Side-chain swaps in a nanobody against a GIY-YIG nuclease

The target is a bacterial GIY-YIG nuclease family protein, or possibly one domain of it: MRTCYVYILSSQTRTLYVGVTSDLSRRMAEHRAKIGSRFAAKYNVTRLVHVESFDSISEAIIREKQIKGWRRSKKLALIRMHNPRWRDLADEP

The starting nanobody, numbered sequentially along its chain: QVQLQESGGGLVQAGGSLRLSCVASGRTFSDDPMVWFRQAPGKERKFVAAIWGTFTMYAESVKGRFTISRDNAKNTVHLQMNSLKPEDTAVYYCHSWDIARERDYWGKGTQVTVSS

The predicted pose of the binder on its target:
């Protein structure tokens, strides 16, 4: 698999989850079925609000760790920059 | 007082190019995201491109045609728009989010019109 994704999920109250995957569609289905992460399942964190693509899993993992280490305000700024209405990107063509 | 001022809009034929500028005053925005949005008549405002430090991001509809860049010495952000299409017609807005103060700043917009 060439393409890897770093993504951010959000709840209605903007509780955030940062993840990485090589199969974005399957991973989103797992989160919505509440089997992808205990944290995401507990807080209903299923709205896909941010996605970044990579040709390398190593680059994706580095980016995912970088974002995970950010304070909340910086994570919110990253999303707000392109998705200020907090739309679910999985619902867009 | 903080102001964002766009310039560089106008009327251009399809296939042509324009370069938009956004000059910020009243504070330095070098550590905050700077973003271009656009709004076509009757439509909601949509993301075009963003720059934050060295990180850039583009809407799919403009990838490969538009390039965002930043001149921190002049507190200015540019949007180079190439291979323009009629669907690029909109008012283009410069935006910044002040992370520390949690405040939005918006320019007044510049009209871009692409004729076929």
């Amino acid at each position: 698999m060439r393409t890897c994704y770093v993504y951010i999920l959000s709840s209605q109250t903007r509780t955030l989850y940062v993840g990485v995957t090589s199969d974005l569609s399957r991973r989103m289905a797992e989160h919505r079925a509440k089997i992808g992460s205990r944290f995401a399942a507990k807080y209903n964190v299923t709205r896909l609000v941010h996605v970044e693509s990579f040709d390398s899993i190593s680059e994706a993992i580095i980016r995912e760790k970088q974002i995970k280490g950010w304070r909340r305000s910086k994570k919110l700024a990253l999303i707000r920059m392109h998705n200020p209405r907090w739309r679910d990107l999985a619902d867009e063509p | 007082q903080v102001q964002l001022q766009e310039s560089g809009g106008g009327l251009v034929q399809a296939g042509g190019s324009l370069r938009l500028s956004c000059v910020a005053s009243g504070r330095t925005f070098s550590d905050d995201p700077m973003v271009w949005f656009r709004q076509a008549p009757g439509k909601e405002r949509k993301f075009v491109a963003a720059i934050w430090g060295t990180f850039t991001m583009y809407a799919e509809s403009v990838k490969g045609r538009f390039t965002i860049s930043r001149d921190n010495a002049k507190n200015t952000v540019h949007l180079q728009m190439n291979s323009l299409k009629p669907e690029d017609t909109a008012v283009y807005y410069c935006h910044s989010w002040d992370i520390a103060r949690e405040r939005d700043y918006w320019g007044k917009g510049t009209q871009v019109t692409v004729s076929s």

All structures and changes in binding here are predictions, not measurements.

The starting design is the first template. Its Trp52, in CDR2, rests against the target's Trp70, Lys74, Ala77 and Leu78. How is Trp52Leu expected to bind in comparison? It is likely much impaired. The mutant has no reliable modelled pose, so its contacts are unknown. In this template, the broad indole ring may supply support that a smaller leucine cannot.

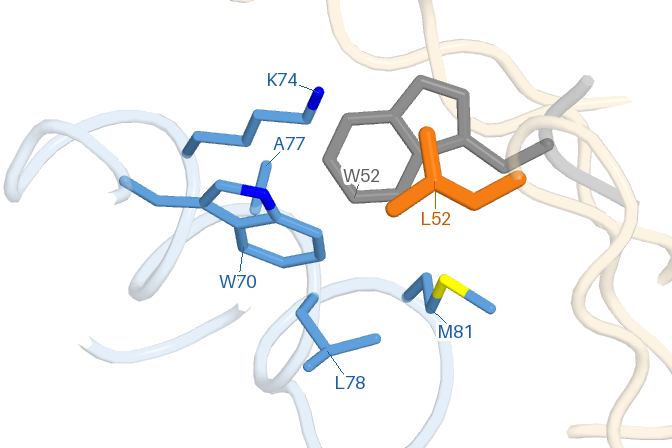
Trp52Leu near the target's Trp70, Lys74, Ala77, Leu78 and Met81, with the old side chain gray, the new one orange and target residues blue. In every panel, a dashed line is a polar contact in that particular model; the text goes by what most predictions agree on, which may be fewer bonds.

The nanobody's Ala50, also in CDR2, presses on the target's Met81. Does Ala50Gly bring about stronger binding? Yes, stronger binding is predicted. Glycine only grazes Met81, so removing the methyl group may give the methionine room to settle among the surrounding nanobody side chains. This mutant becomes the template.

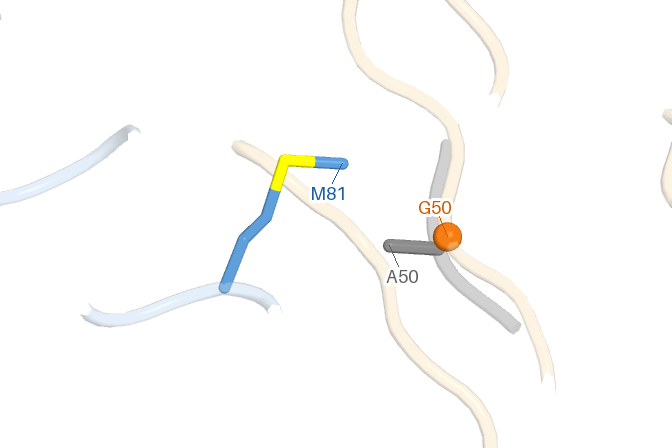
Ala50Gly beside the target's Met81.

With Gly50 just brushing the target's Met81, what verdict describes the predicted effect of Gly50Leu on binding? Decline. The drop is large, and no dependable pose emerges. Leucine suits methionine chemically, but it probably occupies space that Met81 needs. The template keeps glycine.

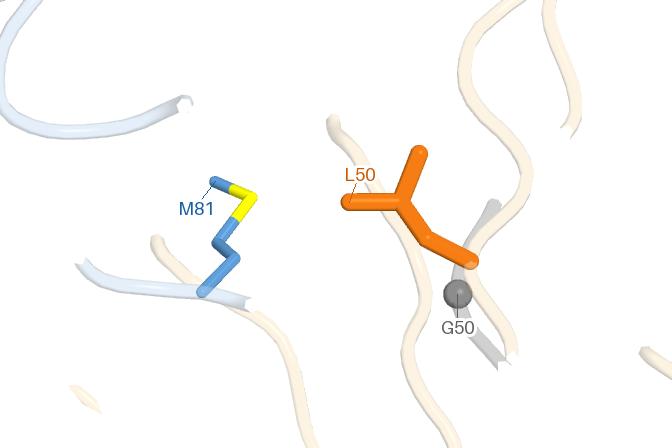
Gly50Leu beside the target's Met81.

Asp104, in CDR3, forms a salt bridge with the target's Arg80. Does the Asp104Glu mutant bind more tightly than the template? No, it is predicted to bind about as tightly. The longer glutamate keeps the charge but makes no lasting contact with the target, which suggests that the bridge contributes little. Aspartate stays.

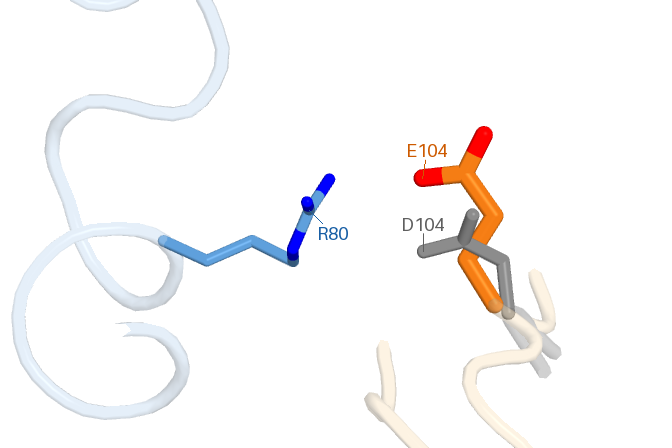
Asp104Glu near the target's Arg80.

Pro33, in CDR1, lies against the target's Met81. What is the expected affinity change for Pro33Leu? A large decrease. The mutant cannot be placed on the target with confidence. Proline is compact and restrains the backbone, so leucine might crowd Met81, loosen the loop, or both. Proline is retained.

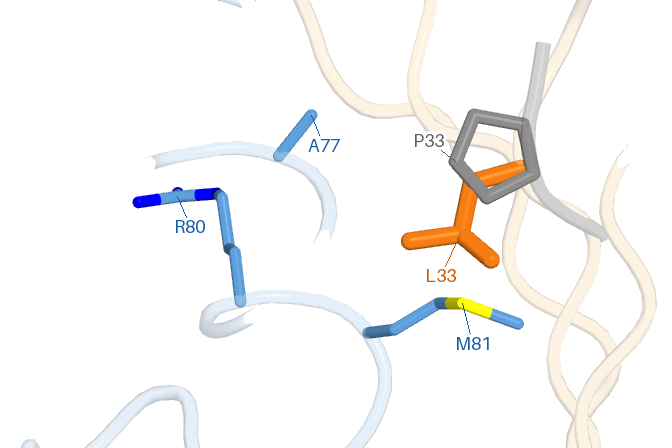
Pro33Leu laid onto the earlier design's pose, with the target's Ala77, Arg80 and Met81.

Ile51, in CDR2, makes only glancing contact with the target's Met81. Does Ile51Val disrupt the association? No, association is predicted to be essentially unaffected. Valine's contact is just as faint, and one β-branched hydrophobic residue can probably do the structural work of the other. The template is unchanged.

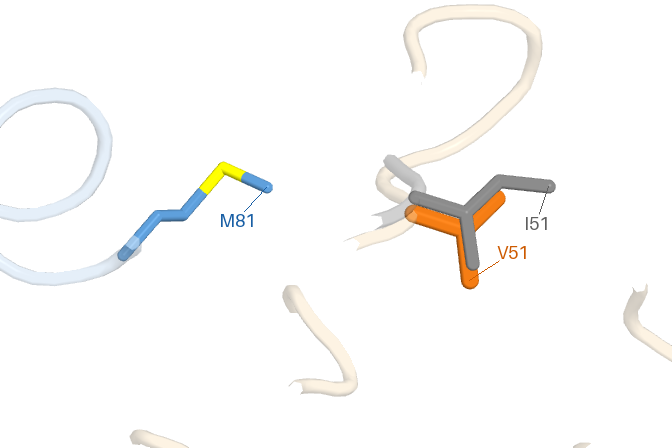
Ile51Val near the target's Met81.

Val35, in CDR1, sits against the target's Met81. How should Val35Ile compare with the template in binding? It is likely impaired. Isoleucine still meets Met81, so a lost contact is not the explanation. Its extra carbon may crowd an already snug spot, and the swap is dropped.

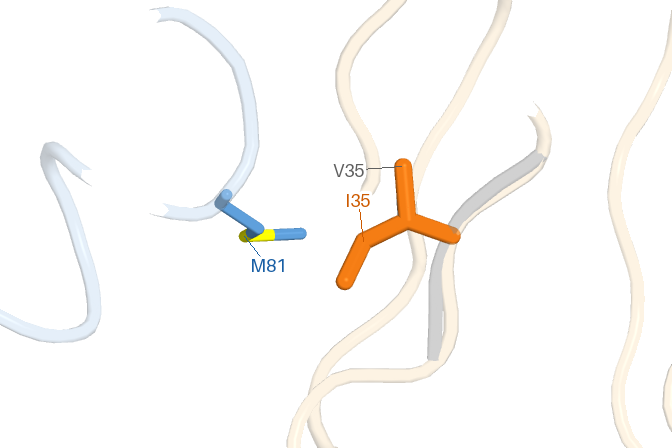
Val35Ile beside the target's Met81.

Phe55, in CDR2, lies across the target's Glu52, Arg63, Leu78 and Met81. Does Phe55Arg strengthen binding? No, predicted binding weakens sharply. Arginine forms a salt bridge with Glu52, but it also lies against Arg63, bringing like charges together, and it leaves Leu78 and Met81. The nanobody's Met57 picks up a contact with Met81. These gains apparently cannot offset the repulsion and the lost nonpolar packing, so phenylalanine stays.

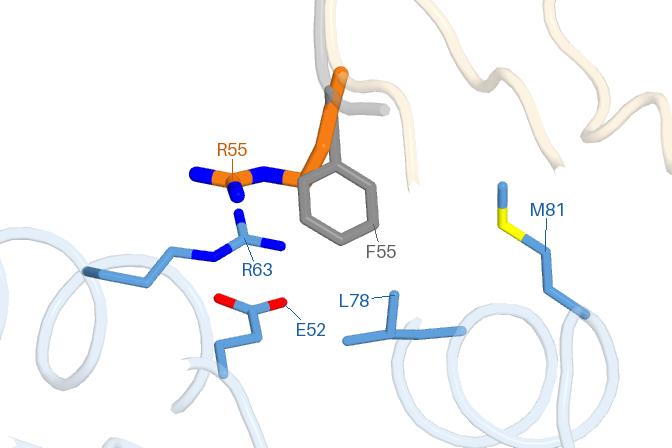
Phe55Arg with the target's Glu52, Arg63, Leu78 and Met81.

In the current template, Trp52 touches the target's Met81 as well as Trp70, Lys74, Ala77 and Leu78. What is the expected consequence of Trp52Arg for binding? Decline. It is steep, and the mutant finds no convincing pose. A positive charge is plausibly unwelcome on a largely nonpolar patch bordered by Lys74. Tryptophan is kept.

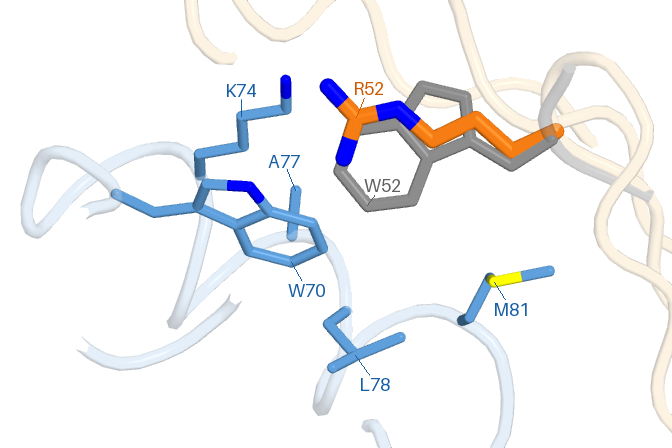
Trp52Arg laid onto the earlier design's pose, with the target's Trp70, Lys74, Ala77, Leu78 and Met81.

Phe55 still covers the target's Glu52, Arg63, Leu78 and Met81. Does the Phe55Glu mutant bind more tightly than the template? No, far less tightly, by prediction, and its placement is uncertain. Glutamate could in principle pair with Arg63, but it would risk repulsion from Glu52 and cover Leu78 and Met81 poorly. This mixed patch seems to prefer a neutral ring to either charge, and the template stands.

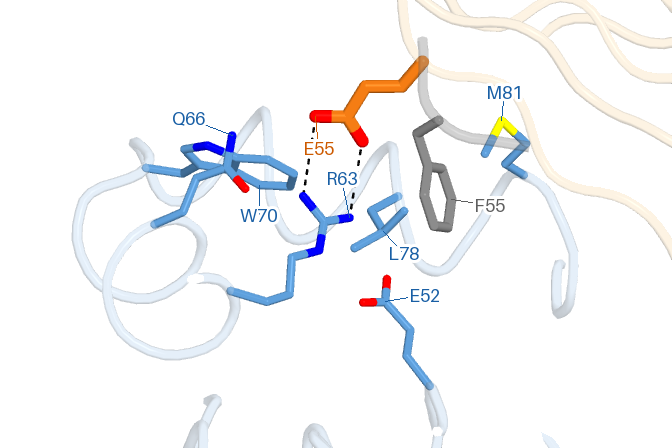
Phe55Glu with the target's Glu52, Arg63, Gln66, Trp70, Leu78 and Met81.

Trp97, in CDR3, leans on the target's Ala77 and Arg80. What change in affinity is expected from Trp97Ile? None to speak of. Isoleucine holds those contacts and also reaches Met81, so a smaller hydrophobic side chain appears sufficient here. With no clear gain, the swap is not carried forward.

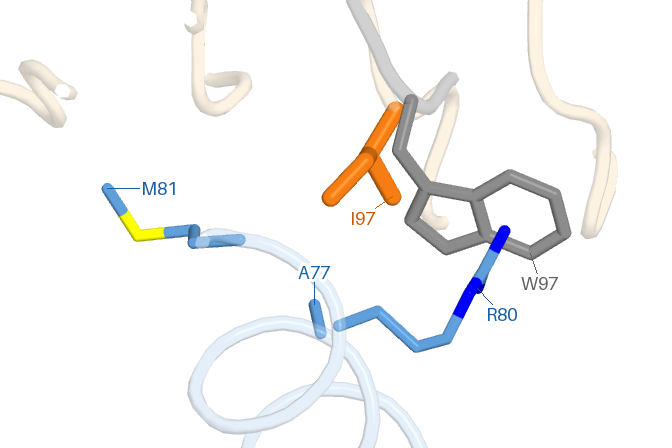
Trp97Ile with the target's Ala77, Arg80 and Met81.

Ile51 remains at the edge of contact with the target's Met81. Does Ile51Tyr disrupt association with the target? Yes, association is predicted to suffer. Tyrosine only skims Met81 too, so the target contacts do not explain the loss. The bulky ring may fit poorly within the nanobody itself. Isoleucine stays.

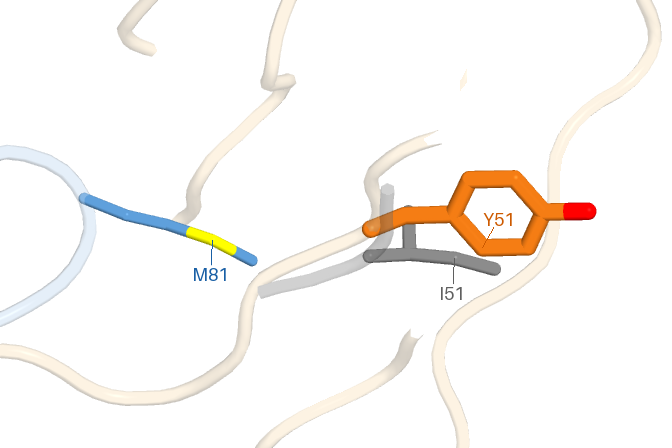
Ile51Tyr near the target's Met81.

Val35 still bears on the target's Met81. What is the expected binding outcome of Val35Ala? It is likely improved relative to the template. Alanine keeps the Met81 contact while the packing around it shifts. The nanobody's Pro33 gains the target's Ala77, Phe37 gains His82 and Met57 gains Met81, while Phe47 and Trp52 let go of Met81. Given the result with isoleucine, less bulk here probably lets the target's helix seat better. This mutant, carrying Val35Ala + Ala50Gly, becomes the template.

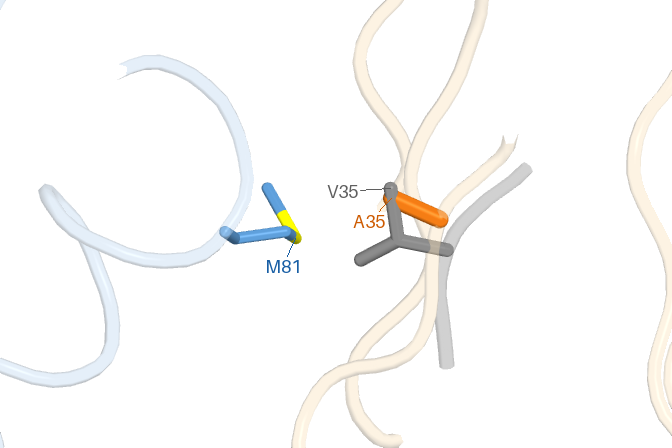
Val35Ala beside the target's Met81.

In the new template, Gly50 still has only slight contact with the target's Met81. Does Gly50Met produce stronger binding? No, binding is predicted to weaken greatly. The new methionine does pack against Met81, as now do the nanobody's Phe47 and His95. However, Ala35 loses Met81, Pro33 loses the target's Ala77, and Phe37 loses His82. Filling the space seems to push the target out of its better seating, so glycine remains.

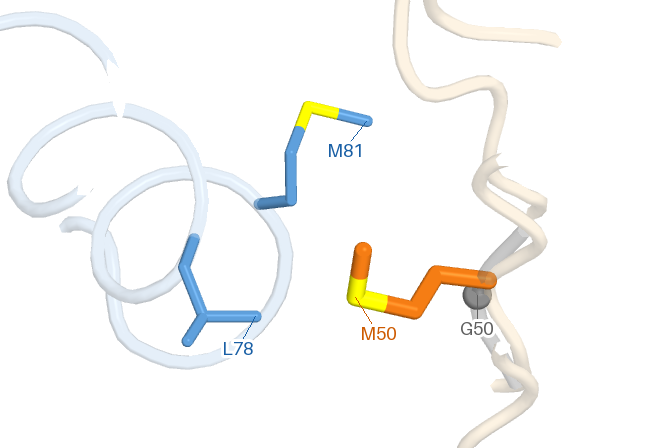
Gly50Met with the target's Leu78 and Met81.

Starting again from Gly50 and its faint touch on the target's Met81, which word sums up the predicted binding effect of Gly50Phe? Decline. This too is a large one. The ring reaches the target's Met81 and His82, but the neighbouring contacts are gained and lost just as with methionine. Branched, flexible and aromatic side chains have all fared badly here, which points to size as the cause. The swap is discarded.

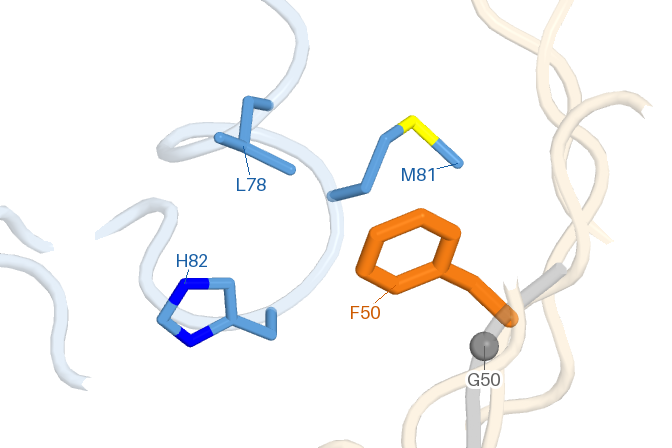
Gly50Phe with the target's Leu78, Met81 and His82.

Trp52 now rests on the target's Trp70, Lys74, Ala77 and Leu78, as it did at the start. Does Trp52Leu, made in this template, bind more tightly? No, it is expected to bind about equally well, although leucine keeps only the Leu78 contact. The same swap was very costly in the starting design. A better fit around Met81 may have reduced the reliance on tryptophan, though the tolerance cannot be assigned to Ala35 or Gly50 alone. The template keeps Trp52.

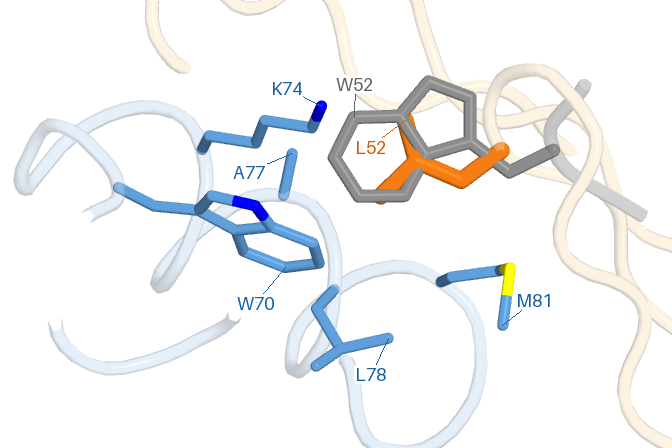
Trp52Leu with the target's Trp70, Lys74, Ala77, Leu78 and Met81.

Phe55 continues to span the target's Glu52, Arg63, Leu78 and Met81. What is the expected affinity change for Phe55Val? A decrease. Valine has no persistent contact with the target. It avoids the charge of arginine or glutamate but is probably too short to reach the patch, so phenylalanine is retained.

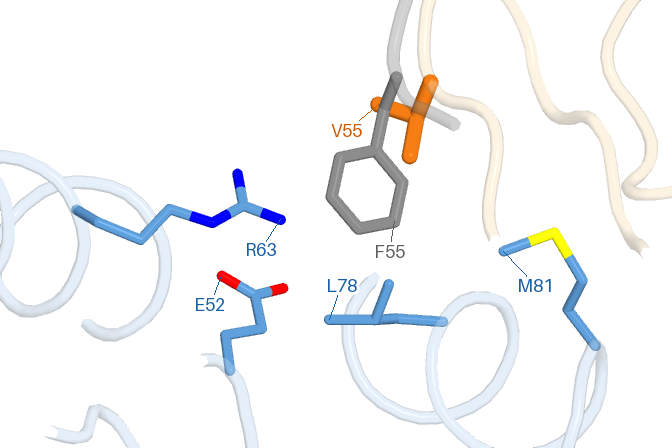
Phe55Val with the target's Glu52, Arg63, Leu78 and Met81.

Met57, in CDR2, nestles against the target's His50, Met81 and His82. Does Met57His disrupt the association? Yes, it is predicted to be severely disrupted. Histidine keeps Met81 and His82 but loses His50. A stiffer, more polar ring may fit this surface less well than flexible methionine does. The template keeps Met57.

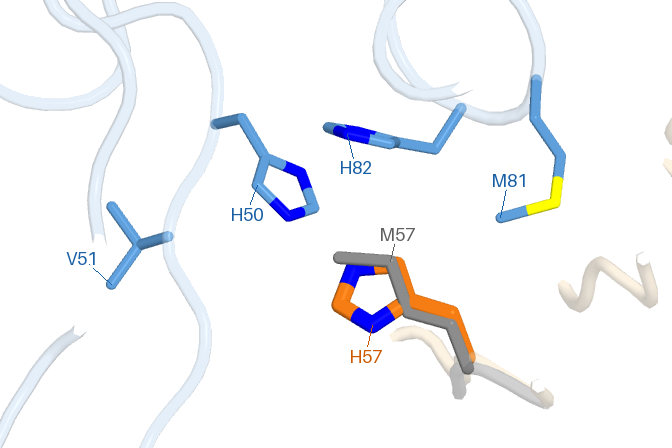
Met57His with the target's His50, Val51, Met81 and His82.

The best design overall is Val35Ala + Ala50Gly, which has a confidently modelled interface and is predicted to bind far better than the starting nanobody: QVQLQESGGGLVQAGGSLRLSCVASGRTFSDDPMAWFRQAPGKERKFVAGIWGTFTMYAESVKGRFTISRDNAKNTVHLQMNSLKPEDTAVYYCHSWDIARERDYWGKGTQVTVSS

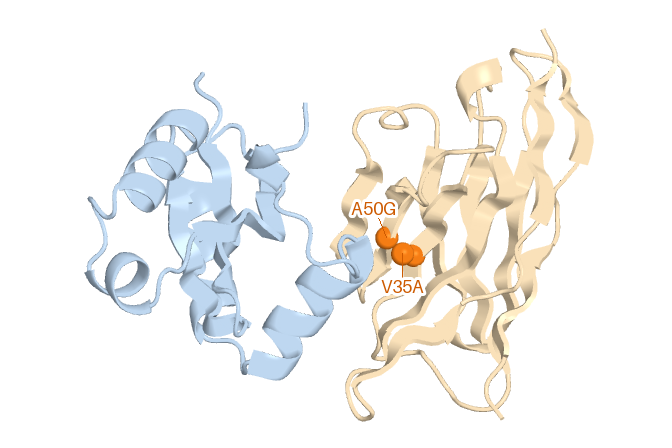
The final complex, with the target pale blue, the nanobody pale orange and the changed positions, Ala35 and Gly50, as orange spheres.

Above all, the predictions favor a binder that leaves room for the target's Met81. That means glycine at nanobody position 50, alanine at 35 and compact proline at 33. Around this hollow they favor a neutral aromatic ring at 55, spanning the target's Glu52, Arg63, Leu78 and Met81, and a flexible nonpolar methionine at 57, against His50, Met81 and His82. Tryptophan is the safer choice at 52, although leucine serves once positions 35 and 50 are both trimmed.

Other positions look more forgiving, with tryptophan or isoleucine at 97, aspartate or glutamate at 104, and isoleucine or valine at 51. The nanobody's Phe37, Phe47 and Ile99 also touch the target, and its Glu44 pairs with the target's Arg85 and Arg87, but these positions are untested. The predictions argue against added bulk at 33, 35, 50 or 51, arginine at 52, either charge or a short side chain at 55, and histidine at 57.